# Mutating a nanobody against a Bacillaceae DUF2019 protein

The starting design was a 120-residue nanobody (VHH) that sat on a mostly helical surface of its target, a DUF2019 domain-containing protein from Bacillaceae, almost entirely through CDR3. Nothing was assayed: all structures and binding effects here are model predictions.

Target sequence: MDERVNKFKEIAKKRWEYLNNDDSTKGNKYYDELLSIAKDLHSENKLHELCVLLENENIGVQFESASKLLTLSIDKVVKTLETITEKKGTLPFSAKMTLRQWRAGNLKF

Starting design: QVQLQESGGGLVQPGGSLRLSCAASGFTFSDNSMYWVRQAPEKGLEWVSTILGGDDSTYYKDSVKGRFTVSRDNAKNTLYLQMNSLKPEDAAQYYCATRVDSGFGMKFYRGQGTQVTVSS

Predicted starting complex, target first:
């Protein structure tokens, strides 16, 4: 397992900790870091290694990994995001919008 | 870069009016929902009003409904909050905010705020 998978997990946890404390500046910075890691894994044909994170206890880790994995068109990924959207809040709303973008064909690296 | 700059705050007597402005740049203004939130000293952030992207539908916190009006000028990328019949409990730092769709999720932005003081 690539070391960047664990780095992705830790940054996803931090992003949602900061967002839950109204620190959108750091939340946005961590968004960029997560995307950078995912792009690197994707370019190396290792993006699928994020799949282990779909079952992580932390819902922020689930959302951040699932949102990048959508590009692989895996049914489990879509289901993970759909389950998240059944809740209320900023993270479920982000998941809803990400699914909308993916279904419209707009989600690309 | 997304930038939000609030202005128009000040000191007003109870029953008075103020109009807040928020200059926005760095995103497609008309497509994105805009929000007014406020924070009184030693209090948490409180949602005040929303104007939706696309159709400009508006929503208000119950305690301000009928007194506050949110609007925007898409040609000037400017959001407004007209505040009438101001009460002491409306005194706060007022922020405009937006959520921007960034593809793989949302980014969140808030300005530095403008102070509204209501003296009684």
């Amino acid at each position: 397992m690539d070391e960047r998978v664990n780095k992705f997990k830790e940054i996803a946890k931090k992003r949602w900790e900061y967002l839950n404390n109204d620190d959108s500046t750091k939340g946005n910075k961590y968004y960029d870091e997560l995307l950078s890691i995912a792009k690197d894994l994707h370019s190396e044909n290792k993006l699928h290694e994020l799949c282990v994170l779909l079952e992580n206890e932390n819902i922020g880790v689930q959302f951040e990994s699932a949102s990048k994995l959508l590009t692989l068109s895996i049914d489990k990924v879509v289901k993970t995001l759909e389950t998240i959207t059944e809740k209320k809040g900023t993270l479920p709303f982000s998941a809803k919008m990400t699914l909308r973008q993916w279904r419209a064909g707009n989600l690309k690296f | 870069q997304v930038q939000l700059q609030e202005s128009g705050g000040g000191l007003v007597q109870p029953g008075g009016s103020l109009r807040l402005s928020c200059a926005a740049s760095g995103f497609t203004f008309s497509d994105n929902s805009m929000y007014w939130v406020r924070q009184a000293p030693e209090k948490g952030l409180e949602w005040v009003s929303t104007i939706l992207g696309g159709d400009d539908s508006t929503y208000y916190k119950d305690s301000v409904k009928g007194r506050f009006t949110v609007s925007r000028d898409n040609a000037k990328n400017t959001l407004y909050l007209q505040m009438n019949s101001l009460k002491p409990e409306d005194a706060a730092q007022y922020y405009c905010a937006t959520r921007v769709d960034s593809g793989f999720g949302m980014k969140f932005y808030r300005g530095q705020g403008t102070q509204v003081t209501v003296s009684s």

Numbering is sequential along each chain, with no antibody scheme. In the binder's CDR3, F104 lay among target L35, K68, T71 and the L107–F109 tail, M106 rested on target F93, S94 and M97, and F108 lay against target L19 and T90. Binder K107 formed a salt bridge with target D32, while binder R99 and D101 met target F93 and Q101, respectively.

## 1. D101F

With D101F, binding was expected to increase greatly over the start. The CDR3 aspartate had contacted only target Q101, hydrogen-bonding to it. Phenylalanine gave up that bond but spread across target M97, T98, Q101 and L107, suggesting that this partly nonpolar patch preferred a broad hydrophobic ring to a small charged group. This variant became the parent.

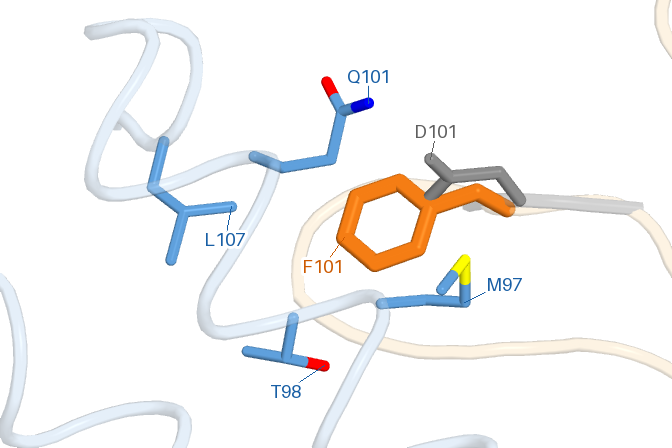
D101F beside target M97, T98, Q101 and L107, with the old side chain gray, the new one orange and target residues blue. Each close-up shows one of several predicted models, with close polar atoms joined by dashes; the text goes by what most predictions agree on, which may be fewer bonds.

## 2. F108Y

Engineering in F108Y left the binder an essentially unchanged partner in the prediction. Tyrosine kept this CDR3 position's contacts with target L19 and T90 and its backbone hydrogen bond to target N28, though not the one to S24. The hydroxyl seemed tolerated without adding anything, and the mutation was not kept.

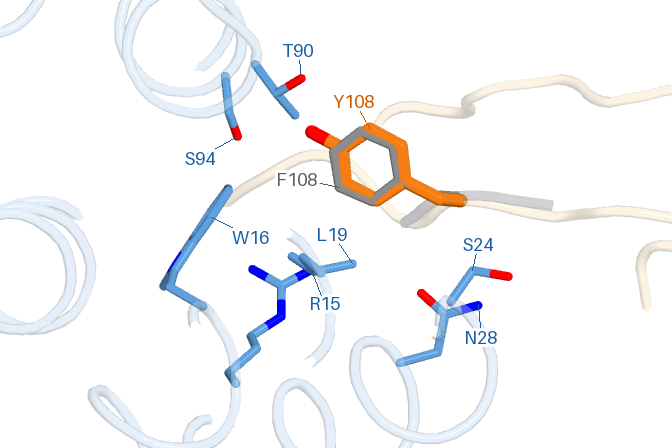
F108Y with target residues including L19, S24, N28 and T90.

## 3. F108S

The predicted binding change for F108S was a large decrease. Serine retained the backbone bond to target N28 but no longer reached target L19 or T90. Since tyrosine had also lost the bond to target S24 without harm, the missing ring was the likelier cause.

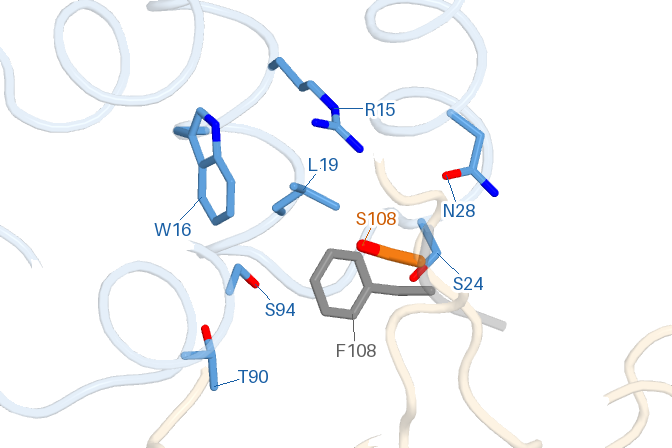
F108S near target W16, L19, N28 and T90.

## 4. R99M

R99M was scored next, and the computed verdict was neutral. Methionine leaned on target F93 as the CDR3 arginine had, so the charge appeared dispensable in this parent. Binder W47 and T50 gained contact with target F93, while binder F101 slipped off target M97 and T98, perhaps an even trade. The parent kept arginine.

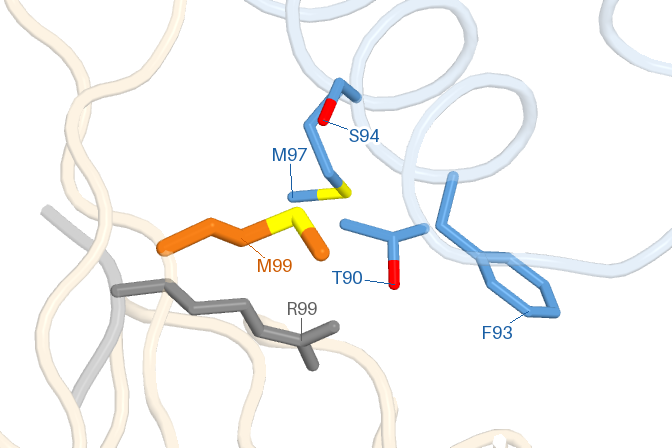
R99M beside target T90, F93, S94 and M97.

## 5. F108K

With F108K, binding was expected to fall far below the parent's. Lysine still touched target L19 but lost target T90, and binder F101 moved from target T98, Q101 and L107 toward F93 and S94. A flexible, charged chain was apparently a poor substitute for a flat ring.

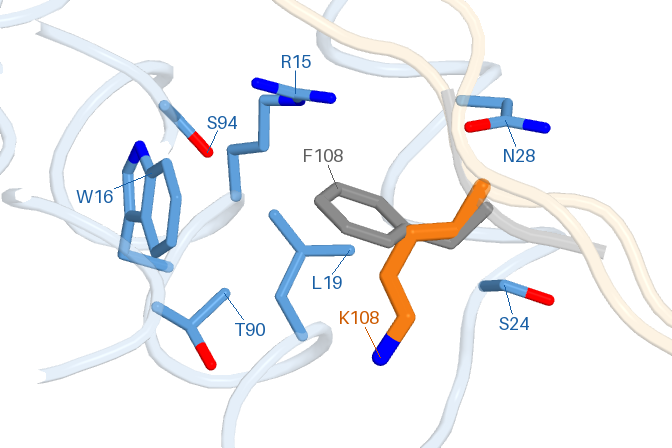
F108K with target residues including R15, L19, N28 and T90.

## 6. M106V

M106V made the binder a much looser partner in the model. Valine preserved this CDR3 residue's backbone bond to target R15 and its contacts with target S94 and M97, even adding F93. Those contacts did not explain the drop. Branching near the backbone may have disturbed the loop, since binder F101 lost target T98 and binder F104 lost target S67.

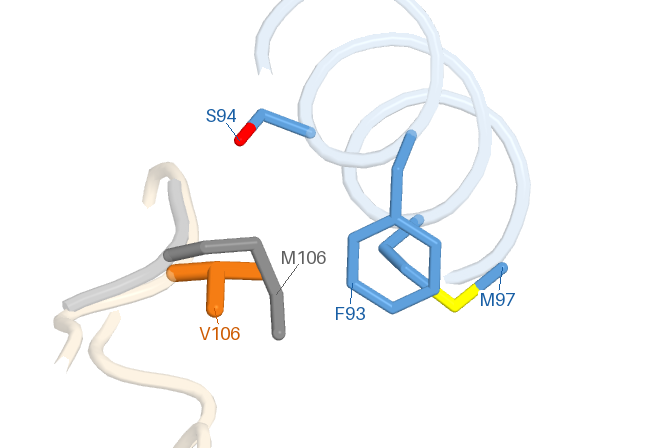
M106V against target F93, S94 and M97.

## 7. F101M/F104V/K107M

For F101M/F104V/K107M, the predicted change in binding was a steep decrease. Binder M101 no longer reached target L107, the smaller V104 gave up target L35, S67 and T71, and binder M107 could not form the salt bridge to target D32. The whole pose shifted too. Any of these CDR3 changes could have contributed.

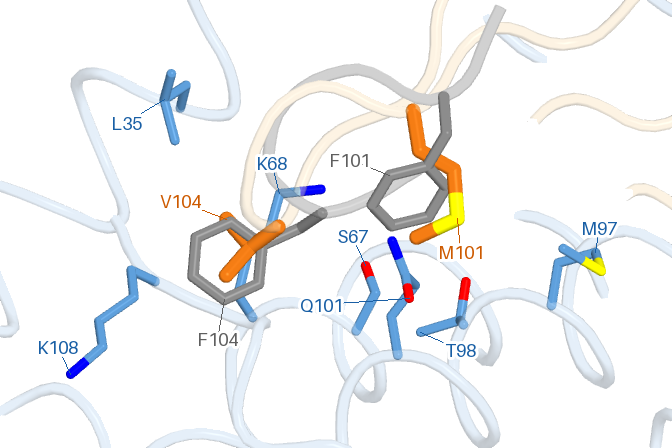
F104V and F101M among target L35, S67, K68, M97, T98, Q101 and K108.

## 8. R99K/G105N

R99K/G105N came back as a large predicted loss. Lysine left target F93 and found no stable contact. Binder G105, in CDR3, had made a backbone bond to target Y31; asparagine instead hydrogen-bonded to target R15 and E64 and touched Y31 and F63. Its extra contacts did not rescue the pair, possibly because the loop needed glycine's flexibility, though neither mutation was tested alone.

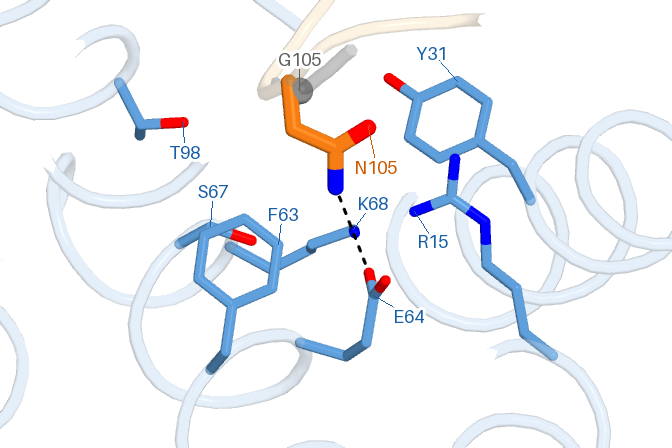
G105N with target residues including R15, Y31, F63 and E64.

## 9. F108T

Once F108T was introduced, binding was expected to drop sharply. Threonine touched target S24 and held the backbone bond to target N28, but lost target L19 and T90. Alongside serine, lysine and tyrosine, it pointed to a need for an aromatic ring here.

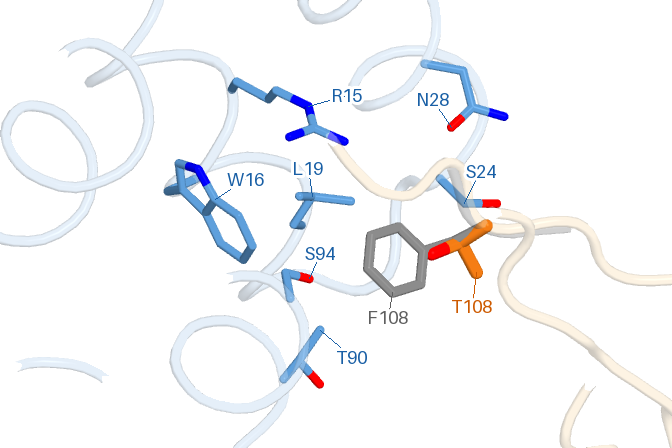
F108T near target L19, S24, N28 and T90.

## 10. R99Q/Y109V

Building in R99Q/Y109V gave a far looser predicted partner. Glutamine traded contact with target F93 for a hydrogen bond to target S94. In CDR3, Y109 had only grazed target S24 and N28, and valine made no lasting contact. The binder shifted, and its F104 lost backbone bonds to target Y31 and T98. The tyrosine may have braced the loop, but the two mutations could not be separated.

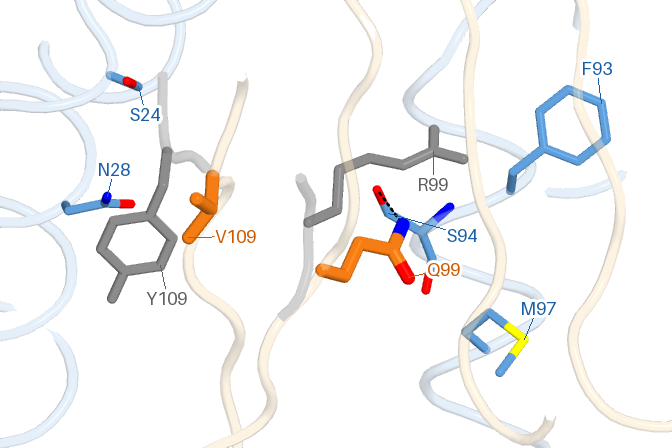
R99Q and Y109V with target S24, N28, F93, S94 and M97.

## 11. D31M/S102E/F104L

The computed binding change for D31M/S102E/F104L was an increase. In CDR1, M31 brushed target M97 and Q101, where aspartate had made no stable contact. Binder E102 kept the backbone bond to target Y31 but put a negative charge near target D32. Leucine let go of target Y31, L35, S67, T71 and T98, held K68 and the tail, and added target W102.

Elsewhere, binder Y35 and W47 settled against target F93. With such mixed changes, no single mutation could take the credit. All three were carried forward as the new parent.

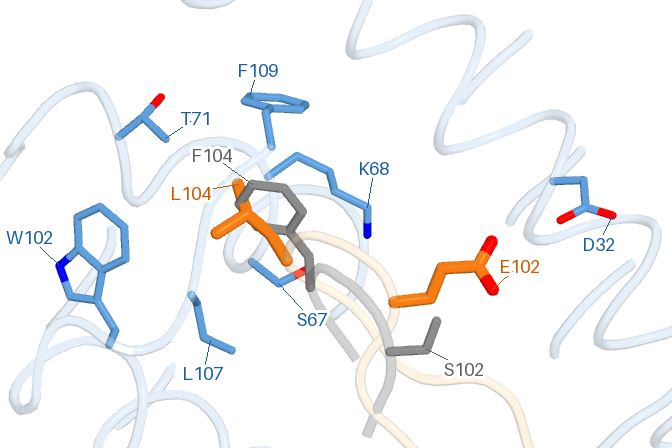
F104L and S102E with target D32, S67, K68, T71, W102, L107 and F109.

## 12. S33A/E102I

The verdict on S33A/E102I was a predicted gain. CDR1 position 33 only skimmed target M97, before and after. Isoleucine removed the like charge beside target D32 and lay against target Y31 while preserving the backbone bond. That made E102I the more plausible contributor, although it was not isolated. This variant became the parent.

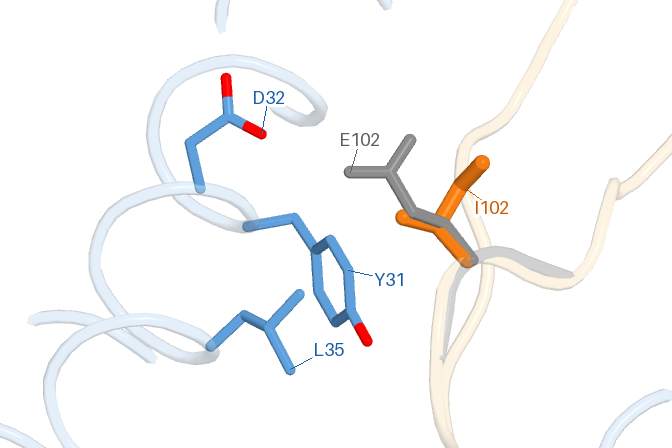
E102I beside target Y31, D32 and L35.

## 13. G54A

With G54A, binding was expected to stay level with the parent. Glycine and alanine at this CDR2 position both made only glancing contact with target R100, so the added methyl seemed to have little to do. It was not carried forward.

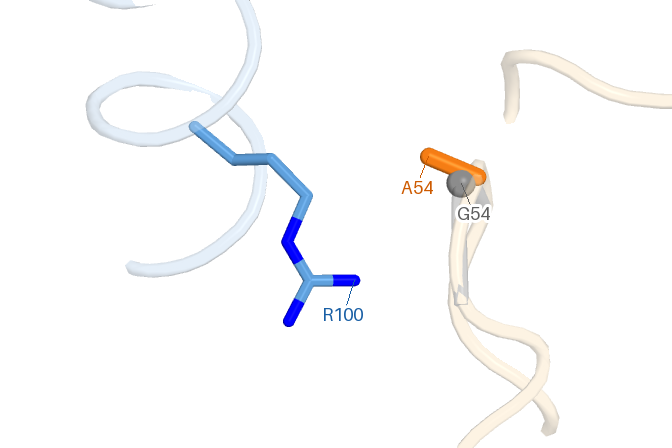
G54A next to target R100.

## 14. R99S/L104F/G105Y

R99S/L104F/G105Y was predicted to make a much weaker partner. In this parent, binder R99 hydrogen-bonded to target T90 and S94, whereas serine scarcely reached S94. Binder Y105 replaced glycine's backbone bond to target Y31 with contacts on target Y31, L35, K68 and F109, while binder F104 lost target K68 and picked up L70 and T71. Lost hydrogen bonds and crowding by adjacent rings were both plausible causes.

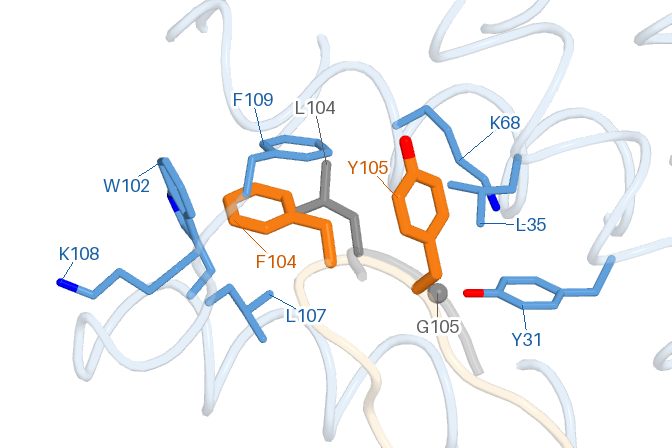
L104F and G105Y among target Y31, L35, K68, W102 and L107–F109.

## 15. F101D/G103A

For F101D/G103A, predicted binding decreased greatly. Binder F101 had covered target M97, T98, Q101 and L107, and G103 in the same loop had lightly touched the target's tail. The variant could not be placed reliably, so there were no new contacts to read. The result agreed with the earlier benefit of D101F, though alanine may have added to the loss.

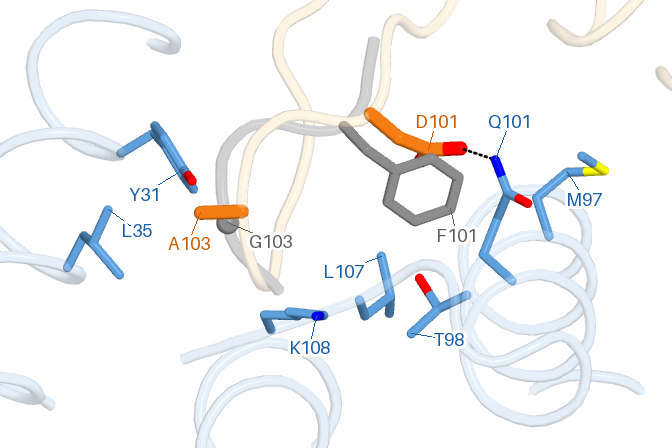
F101D and G103A with target residues including M97, T98, Q101, L107 and K108.

## 16. G105W

G105W scored as a large predicted loss. Tryptophan touched target Y31, L34, L35, A38 and K68, but glycine's backbone bond to target Y31 disappeared, and binder I102 lost both its bond and its packing there. The bulky side chain probably pushed the loop out of its close fit.

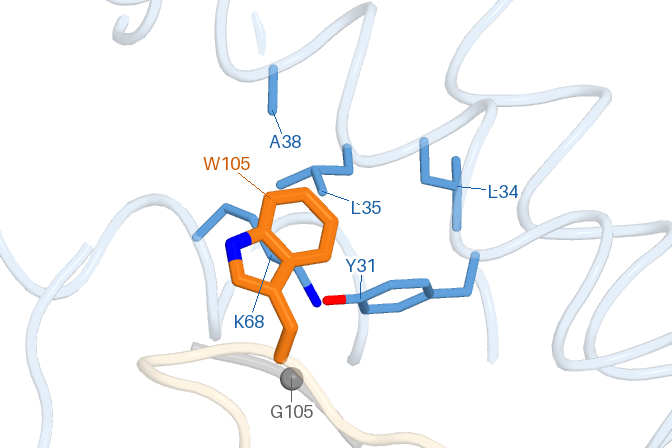
G105W among target Y31, L34, L35, A38 and K68.

## 17. M31D/I102S/M106F

With M31D/I102S/M106F, binding was expected to fall far short of the parent's. Binder D31 lost methionine's backbone bond and most of its contact with target Q101. Binder S102 kept its backbone bond to target Y31 but lost the packing. Binder F106 held target R15 and S94 and added W16 and F63. Either that did not offset the two reversions, or the ring was itself a poor fit.

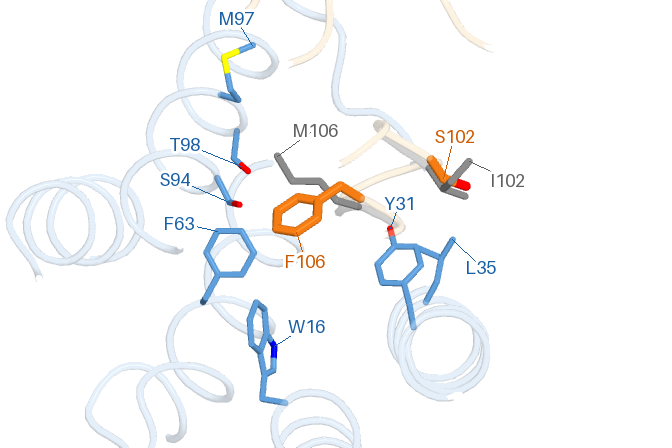
M106F and I102S with target residues including W16, Y31, F63 and S94.

## The best design and what the target favors

The best design was variant 12, which carried D31M/S33A/D101F/S102I/F104L. It was predicted to bind far better than the start, with a confidently modelled interface.

Final design: QVQLQESGGGLVQPGGSLRLSCAASGFTFSMNAMYWVRQAPEKGLEWVSTILGGDDSTYYKDSVKGRFTVSRDNAKNTLYLQMNSLKPEDAAQYYCATRVFIGLGMKFYRGQGTQVTVSS

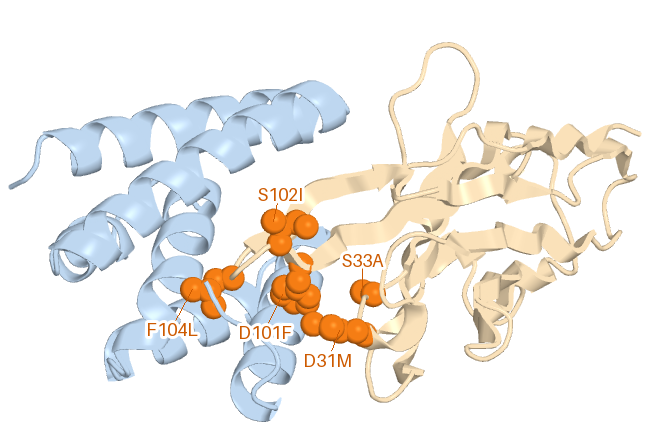
The final complex, with the target pale blue, the binder pale orange and side chains that differ from the start as orange spheres.

The predictions favored a largely hydrophobic CDR3. The clearest preferences were phenylalanine at binder 101, across target M97, T98, Q101 and L107; phenylalanine or tyrosine at binder 108, against target L19; and methionine over valine at binder 106. Glycine at binder 105 appeared to let the backbone approach target Y31. Binder I102 on target Y31, L104 by target W102 and the tail, and M31 on target Q101 were favored only as parts of combined changes.

Around that core, binder K107 and D55 formed salt bridges with target D32 and R100, respectively, and binder Y35, W47, T50, L52 and Y59 surrounded target F93, though none was tested alone. Binder R99 hydrogen-bonded to target T90 and S94, but methionine had been tolerated there in an earlier parent.

In the binder, the predictions argued against aspartate at 101, small polar or charged replacements for the ring at 108, and bulk at 105, even when it added contacts. More tentatively, they favored keeping negative charge at 102 away from target D32.